Side-chain changes in a nanobody designed against DNA primase

The target is a bacterial DNA primase, possibly a single domain of it: MKNFDNNFIQRIKDSLPIEQVIGAYVPLKKKGRSFWACCPFHQEKTPSFSVSPDKGFYHCFGCNESGDIVSFVEKNG

The starting binder is a nanobody, numbered sequentially along its chain: QVQLVESGGGLVQAGGSLRLSCAASGYDLNKYVIGWFRQAPGKEREGVAAMIISGGNTLYADSVKGRFTISRDKGKNTVYLQMDSLKPEDTATYYCAAMPSLRITPEHVQWGQGTQVTVSS

The predicted pose of the binder on its target:
Amino acid sequence: MKNFDNNFIQRIKDSLPIEQVIGAYVPLKKKGRSFWACCPFHQEKTPSFSVSPDKGFYHCFGCNESGDIVSFVEKNG
Amino acid sequence: QVQLVESGGGLVQAGGSLRLSCAASGYDLNKYVIGWFRQAPGKEREGVAAMIISGGNTLYADSVKGRFTISRDKGKNTVYLQMDSLKPEDTATYYCAAMPSLRITPEHVQWGQGTQVTVSS
Repeated sequence: MKNFDNNFIQRIKDSLPIEQVIGAYVPLKKKGRSFWACCPFHQEKTPSFSVSPDKGFYHCFGCNESGDIVSFVEKNG
Repeated sequence: QVQLVESGGGLVQAGGSLRLSCAASGYDLNKYVIGWFRQAPGKEREGVAAMIISGGNTLYADSVKGRFTISRDKGKNTVYLQMDSLKPEDTATYYCAAMPSLRITPEHVQWGQGTQVTVSS
């Protein structure tokens, strides 16, 4: 289907909060301005996976994996 | 896969209200953006409203802001479009759409069958 409003699709993409996207896959808990969970890329019991809504990035302090939504898709896809 | 069934369309006088429903079934909807698009004859299908299901964030086309409200029922996999202060220009076939949050592209949009909304002056 090629006859529809790509600007609206782009607005959806641009407004995707990283914490809401990642939160569908990882049980994030809010702590201050960031969200935390155990990392999905390595095994651990202490939450070291941080998601920053303000920066649009995640970072794991345990395994040093980091990136944006696109990186998350590539790593989990 | 998400399966989408729209309902709630009909004929209404200008200034009136309708509520569209999109019953979604299948996989985990928290991994989807659910939205409403509409298409009038001879026009492009245009975006109306969308909700990022996992967090509840919403977006609206400028032409419907303040008149339309997208919402969901957490107990059911159902998304609603409340349409108030309807105008003849809102006449269209309204389609429910599901987009995987990790693949927001035209090619990955899953469409419902559409429901007709006709607003008479």

Every structure and outcome described here is computed, and none comes from a binding measurement.

The first step makes the replacements K31E in CDR1 and G55P in CDR2. Of the two, the starting baseline and this variant, the better predicted binder is the baseline. There, binder Lys31 lies against target Tyr25, and the backbone of binder Gly55 hydrogen-bonds to target Gln20. The variant has no reliable pose. Proline restricts the backbone and lacks an amide hydrogen, which may disturb that bond, but the charge reversal at 31 could also contribute.

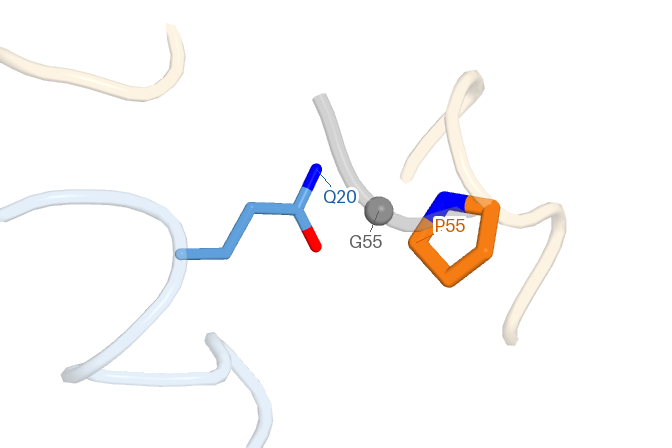
G55P is shown near target Gln20, with the old side chain in gray, the new one in orange and target residues in blue. Here and below, any dashes link polar atoms that lie close in one sampled model; the text counts only contacts that most of the models share.

Next, CDR2 is modified through A50S, N57F and L59G, and predicted affinity falls. In the baseline, binder Ala50 touches target Phe8 and Ile12, binder Asn57 hydrogen-bonds to target Gln20, and binder Leu59 covers target Arg11, Ile12 and Ser15. The variant cannot be placed with confidence. Losing nonpolar cover and a hydrogen-bonding side chain together is a plausible cause.

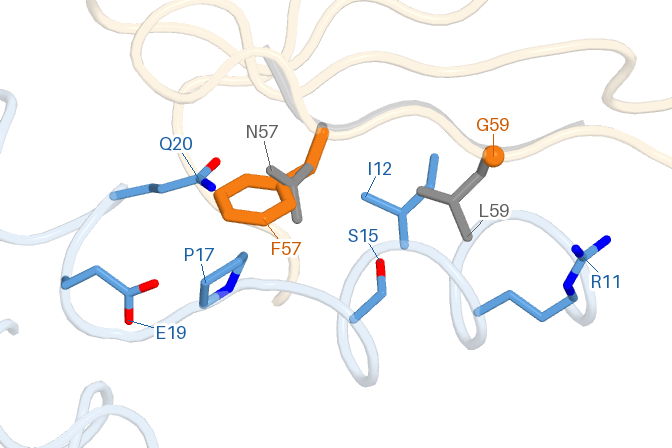
N57F and L59G are laid onto the earlier design's pose, near target Arg11, Ile12, Ser15 and Gln20.

With N30R in CDR1 and I104N in CDR3, the binder is predicted to underperform the baseline. Binder Asn30 only grazes target Ala24, whereas binder Ile104 rests on target Ile12 and Lys13. No dependable pose emerges. A polar amide is probably a poor substitute for isoleucine on this helical surface, though its effect cannot be separated from the arginine's.

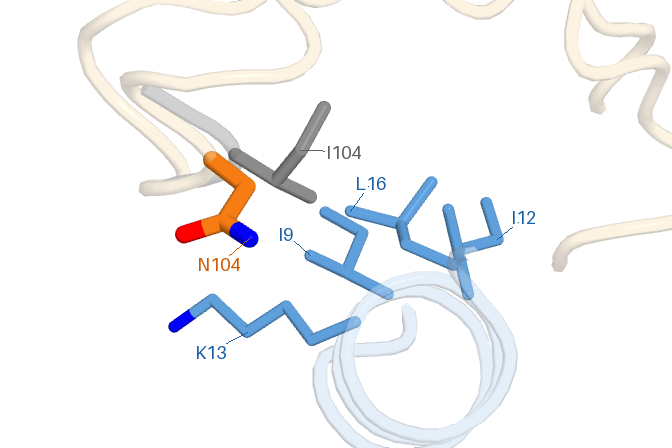
I104N is shown with target Ile9, Ile12, Lys13 and Leu16.

Between the baseline and a variant carrying N30F and V109N, the prediction favors the baseline. Both original residues are marginal at the interface: binder Asn30 brushes target Ala24, and Val109 in CDR3 brushes target Ile9. The variant's pose is nonetheless uncertain, which such faint contacts do not explain.

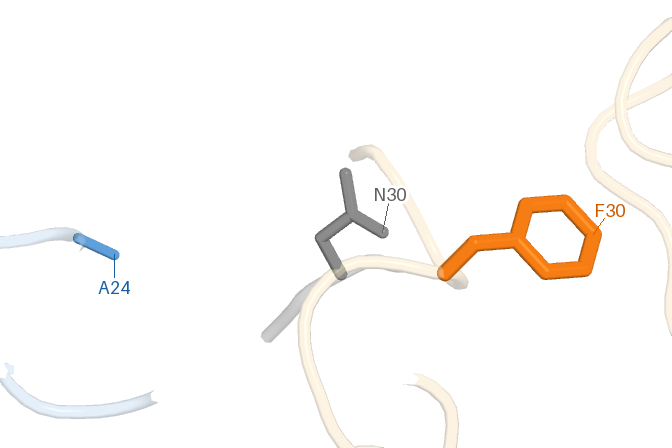
N30F is shown beside target Ala24.

The following step introduces N57V and P106M, and modelled affinity drops. Valine cannot reproduce the side-chain hydrogen bond from binder Asn57 to target Gln20. Methionine replaces the rigid CDR3 proline that sits on target Phe4. Either change might unsettle the complex, but there is no trustworthy pose to inspect.

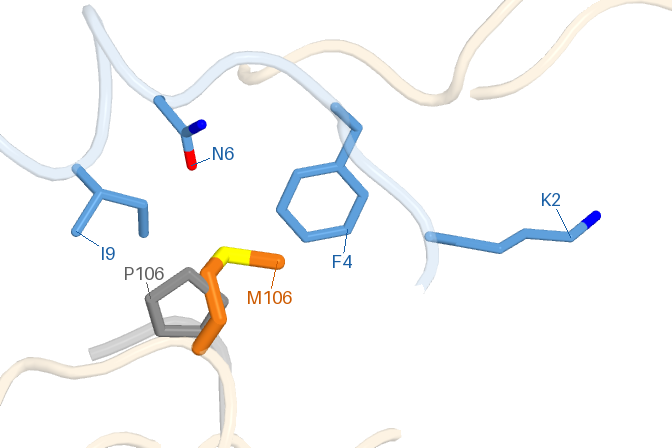
P106M is shown with target Lys2, Phe4, Asn6 and Ile9.

With I52P in CDR2 and S101I in CDR3, the binder is predicted to outperform the baseline. Binder Ser101 reaches only target Val21, while the larger isoleucine spans Leu16, Gln20 and Val21. Binder position 52 trades target Leu16 and Pro17 for Gln20, and binder Val33 picks up Leu16. Binder Ser54 and Asn57 lose their hydrogen bonds to Gln20, and binder Leu102 leaves Val21. Broader nonpolar packing may outweigh these losses, although neither replacement is tested alone. Both are carried into the new baseline.

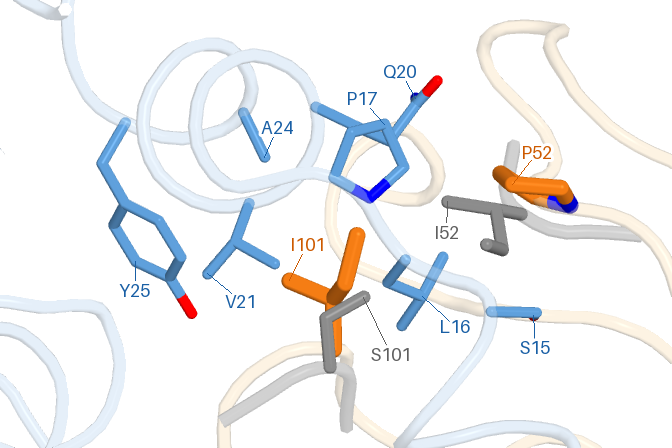
S101I and I52P are shown with target residues including Leu16, Pro17, Gln20 and Val21.

Set against a variant with K31I and M99W, this baseline is the better predicted binder. Isoleucine at binder position 31 keeps the lysine's contacts with target Ala24 and Tyr25. In CDR3, tryptophan meets target Ile9 where Met99 met Ile12, and binder Val33 loses target Leu16. Binder Arg103 gains target Gly77, and the backbone of binder Ile104 bonds to target Lys13. The bulky ring may shift the loop into a less suitable fit.

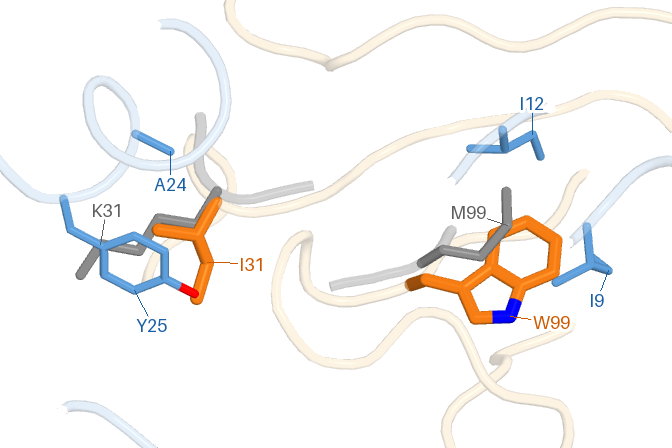
K31I and M99W are shown with target Ile9, Ile12, Ala24 and Tyr25.

When the binder receives A50I, G55H and I101T, its computed affinity falls. Binder Ile50 reaches the same target residues as alanine, Phe8 and Ile12. Binder His55 merely skims target Gln20, without the glycine's backbone hydrogen bond. The smaller, more polar Thr101 keeps target Val21 but releases Leu16 and Gln20. Other contacts shift both ways, and the thinner cover over this part of the target may explain the decline.

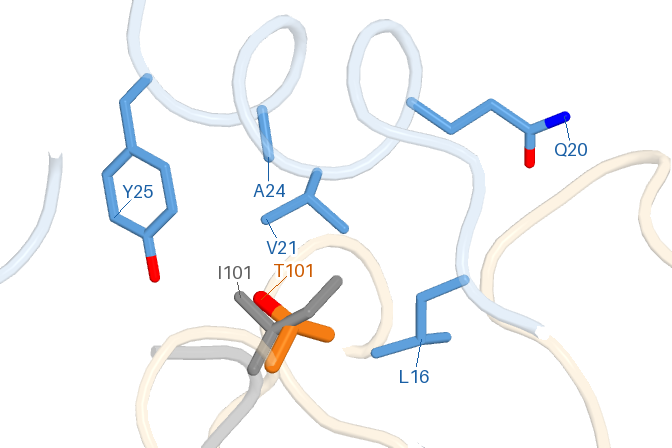
I101T is shown with target Leu16, Gln20, Val21, Ala24 and Tyr25.

With P52I, L59Y and P106R in place, the binder is predicted to outperform the baseline by a wide margin. Binder Tyr59 keeps the leucine's packing on target Phe8 and Ile12, gives up Arg11, and hydrogen-bonds to both the backbone and side chain of Ser15. Binder Arg106 retains target Phe4 and extends to Met1, packing against it and bonding to its backbone. The restored Ile52 touches target Pro17 and Gln20.

In the binder framework, Gln39 gains a bond to the backbone of target Asn3, while Glu44 comes close to the like-charged target Asp5. Binder Gly55 loses its bond to Gln20. Both tyrosine and arginine combine packing with hydrogen bonding, which probably suits these sites, but the credit belongs to the set. All three replacements enter the baseline.

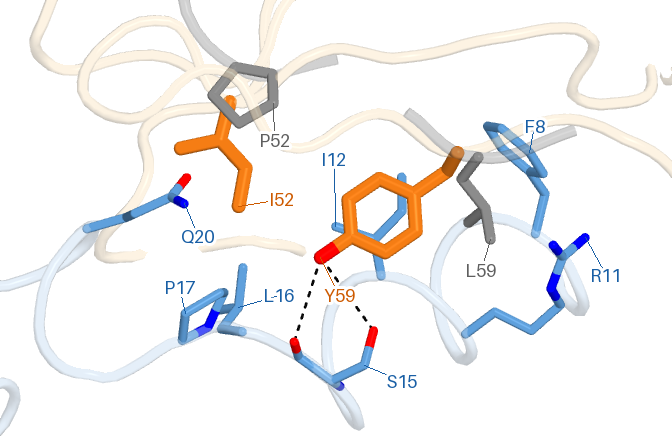
L59Y and P52I are shown with target residues including Phe8, Ile12, Ser15, Pro17 and Gln20.

Of the new baseline and a variant with Y59F and I101G, the baseline is by far the better predicted binder. Phenylalanine lacks the hydroxyl that lets binder Tyr59 bond to target Ser15, and glycine removes the side chain that rests on target Val21. Weakening both sites at once may be why no convincing pose is found.

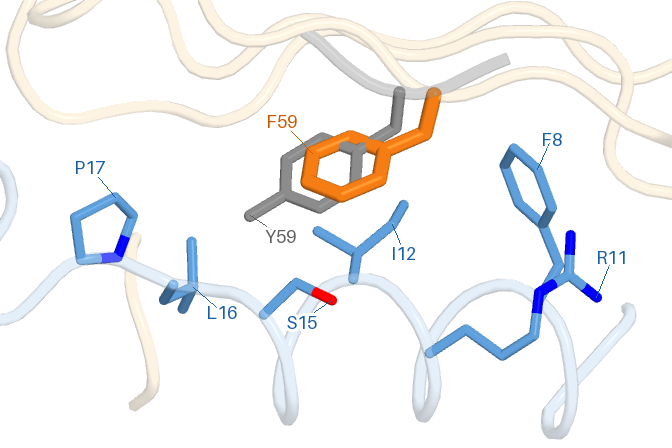
Y59F is shown with target residues including Phe8, Ile12 and Ser15.

The binder is next modified through V33T and I101L, and predicted affinity falls steeply. Neither valine nor threonine at CDR1 position 33 holds a consistent target contact, and binder Leu101 still touches target Val21. Binder Ile52 and Ile104 gain target Leu16, while Ile52 loses Gln20 and binder Arg106 stops packing on target Met1. These modest shifts do not readily account for so large a drop.

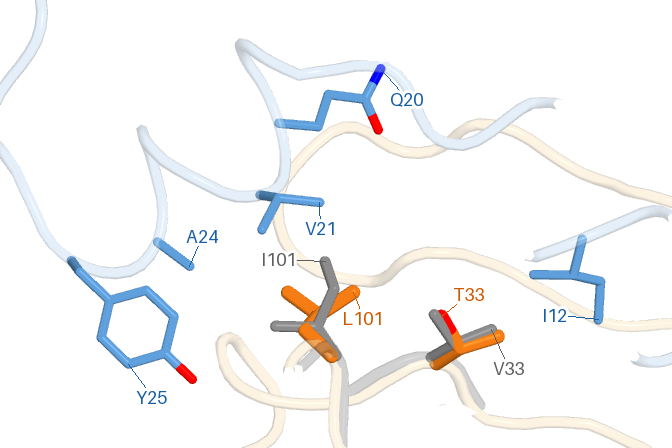
I101L and V33T are shown with target Ile12, Gln20, Val21, Ala24 and Tyr25.

Carrying K31R, I52L and Y59L, the binder is expected to underperform the baseline. Binder Arg31 keeps target Tyr25 and adds a bond to the backbone of Ala24, and binder Leu52 exchanges target Pro17 for Leu16. Binder Leu59 covers target Phe8, Arg11 and Ile12 but forms no bonds to Ser15. Binder Gln39 also loses target Asn3. New bonds from binder Ser54 to Ala24 and Gly56 to Gln20 apparently do not compensate.

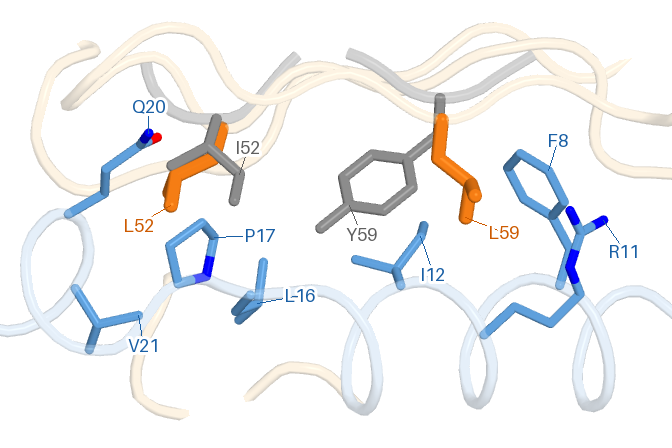
Y59L and I52L are shown with target residues including Phe8, Arg11, Ile12, Leu16 and Gln20.

Between the baseline and a variant with G55L and N57S, the prediction strongly favors the baseline. There, binder Gly55 hardly meets target Gln20, while binder Asn57 lies on target Pro17 and bonds to Gln20 through its own backbone. The variant has no well-defined pose. Serine could in principle keep a backbone bond, so the cause may be reduced packing or a turn that needs glycine's flexibility.

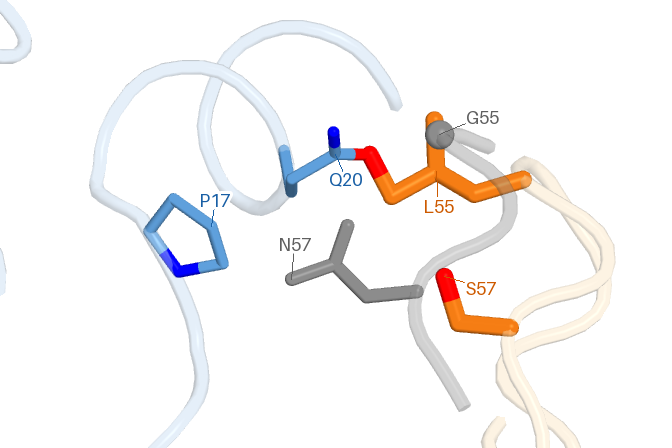
N57S and G55L are shown with target Pro17 and Gln20.

Another step brings N57L, R106W and V109L, and modelled affinity drops sharply. Binder Leu57 stays on target Pro17 but lacks the backbone bond to Gln20. Binder Trp106 settles on target Ile9, abandoning the arginine's hold on Met1 and Phe4, and binder Leu109 makes no lasting contact. In the framework, Phe37 loses target Phe4 and Gln39 loses target Asn3. The looser grip on the target's N-terminal stretch is a likely contributor, and easing the repulsion between binder Glu44 and target Asp5 does not offset it.

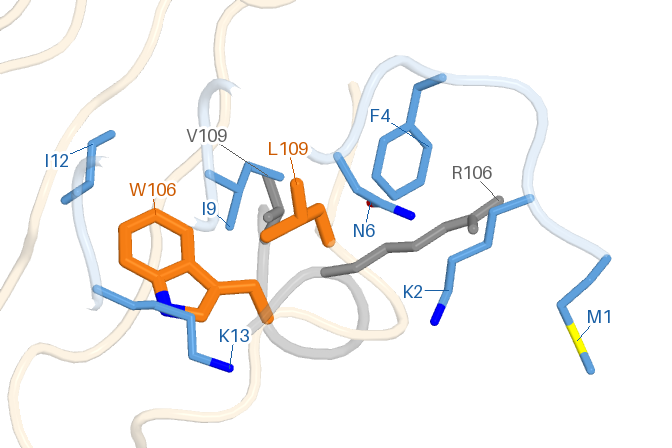
R106W and V109L are shown with target residues including Met1, Phe4 and Ile9.

With Y59F and I101L in place, the binder is predicted to fall short of the baseline. Binder Phe59 packs against target Phe8, Ile12 and Ser15 without the tyrosine's hydrogen bonds, and binder Leu101 keeps target Val21. Some packing is gained on target Ile12 and Leu16, but binder Gln39 and Asn57 lose their bonds. The decline is smaller than with Y59F and I101G. Since those variants differ only at 101, a nonpolar side chain there appears preferable to none.

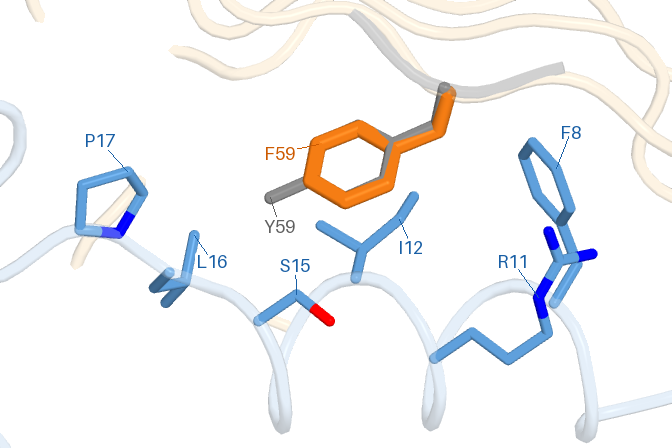
Y59F is shown with target Phe8, Arg11, Ile12, Ser15, Leu16 and Pro17.

Of the baseline and a variant with K31E and V33I, the baseline is much the better predicted binder. Binder Glu31 still lies against target Tyr25, and binder Ile33 lightly touches target Ile12 and Leu16, where valine has no stable contact. The bond from binder Gln39 to target Asn3 disappears. The charge reversal may matter, but the contacts leave the size of the loss unexplained.

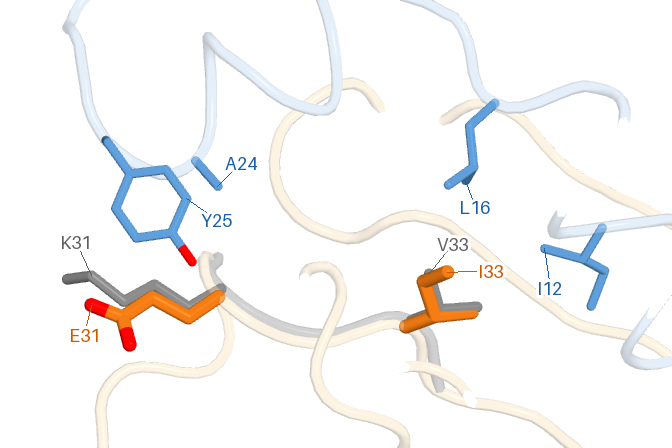
K31E and V33I are shown with target Ile12, Leu16, Ala24 and Tyr25.

The best design overall carries L59Y, S101I and P106R, with position 52 back at isoleucine. It is predicted to bind far better than the starting nanobody, and its modelled interface is moderately confident.

Its sequence is: QVQLVESGGGLVQAGGSLRLSCAASGYDLNKYVIGWFRQAPGKEREGVAAMIISGGNTYYADSVKGRFTISRDKGKNTVYLQMDSLKPEDTATYYCAAMPILRITREHVQWGQGTQVTVSS

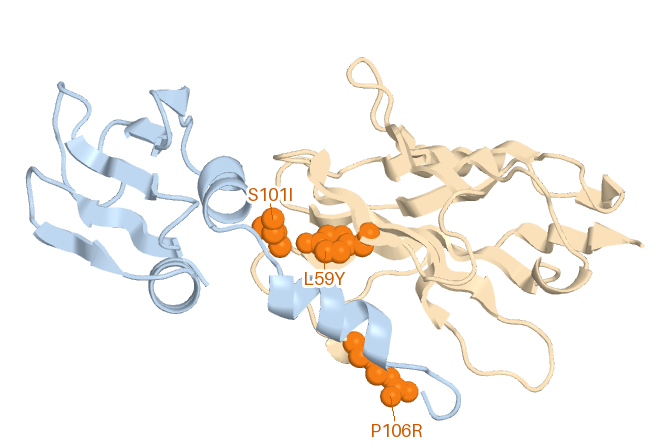
The final complex is shown with the target in pale blue, the binder in pale orange and the side chains that differ from the start as orange spheres.

The predictions favor a binder that covers the target's nonpolar helical surface and adds hydrogen bonds around it. Target Phe8, Ile9 and Ile12 are met by binder Phe37, Ala50, Tyr59, Met99 and Ile104, with tyrosine at 59 also supplying a hydroxyl for target Ser15. Target Val21 and Tyr25 suit aliphatic side chains, here binder Ile101 and Leu102, with binder Lys31 also lying on Tyr25. Around target Pro17 and Gln20, the favored CDR2 keeps Ile52, Ser54, Gly55 and Asn57. At the target's N terminus, the long, hydrogen-bonding Arg106 holds Met1 and Phe4, supported by framework Gln39, Arg45 and Trp111.

The predictions disfavor variants that remove the hydroxyl at binder position 59, shrink 101, make 104 polar, put tryptophan at 99 or 106, place an acid at 31, or replace Gly55 or Asn57. Because every step combines replacements, these preferences for individual positions remain inferences.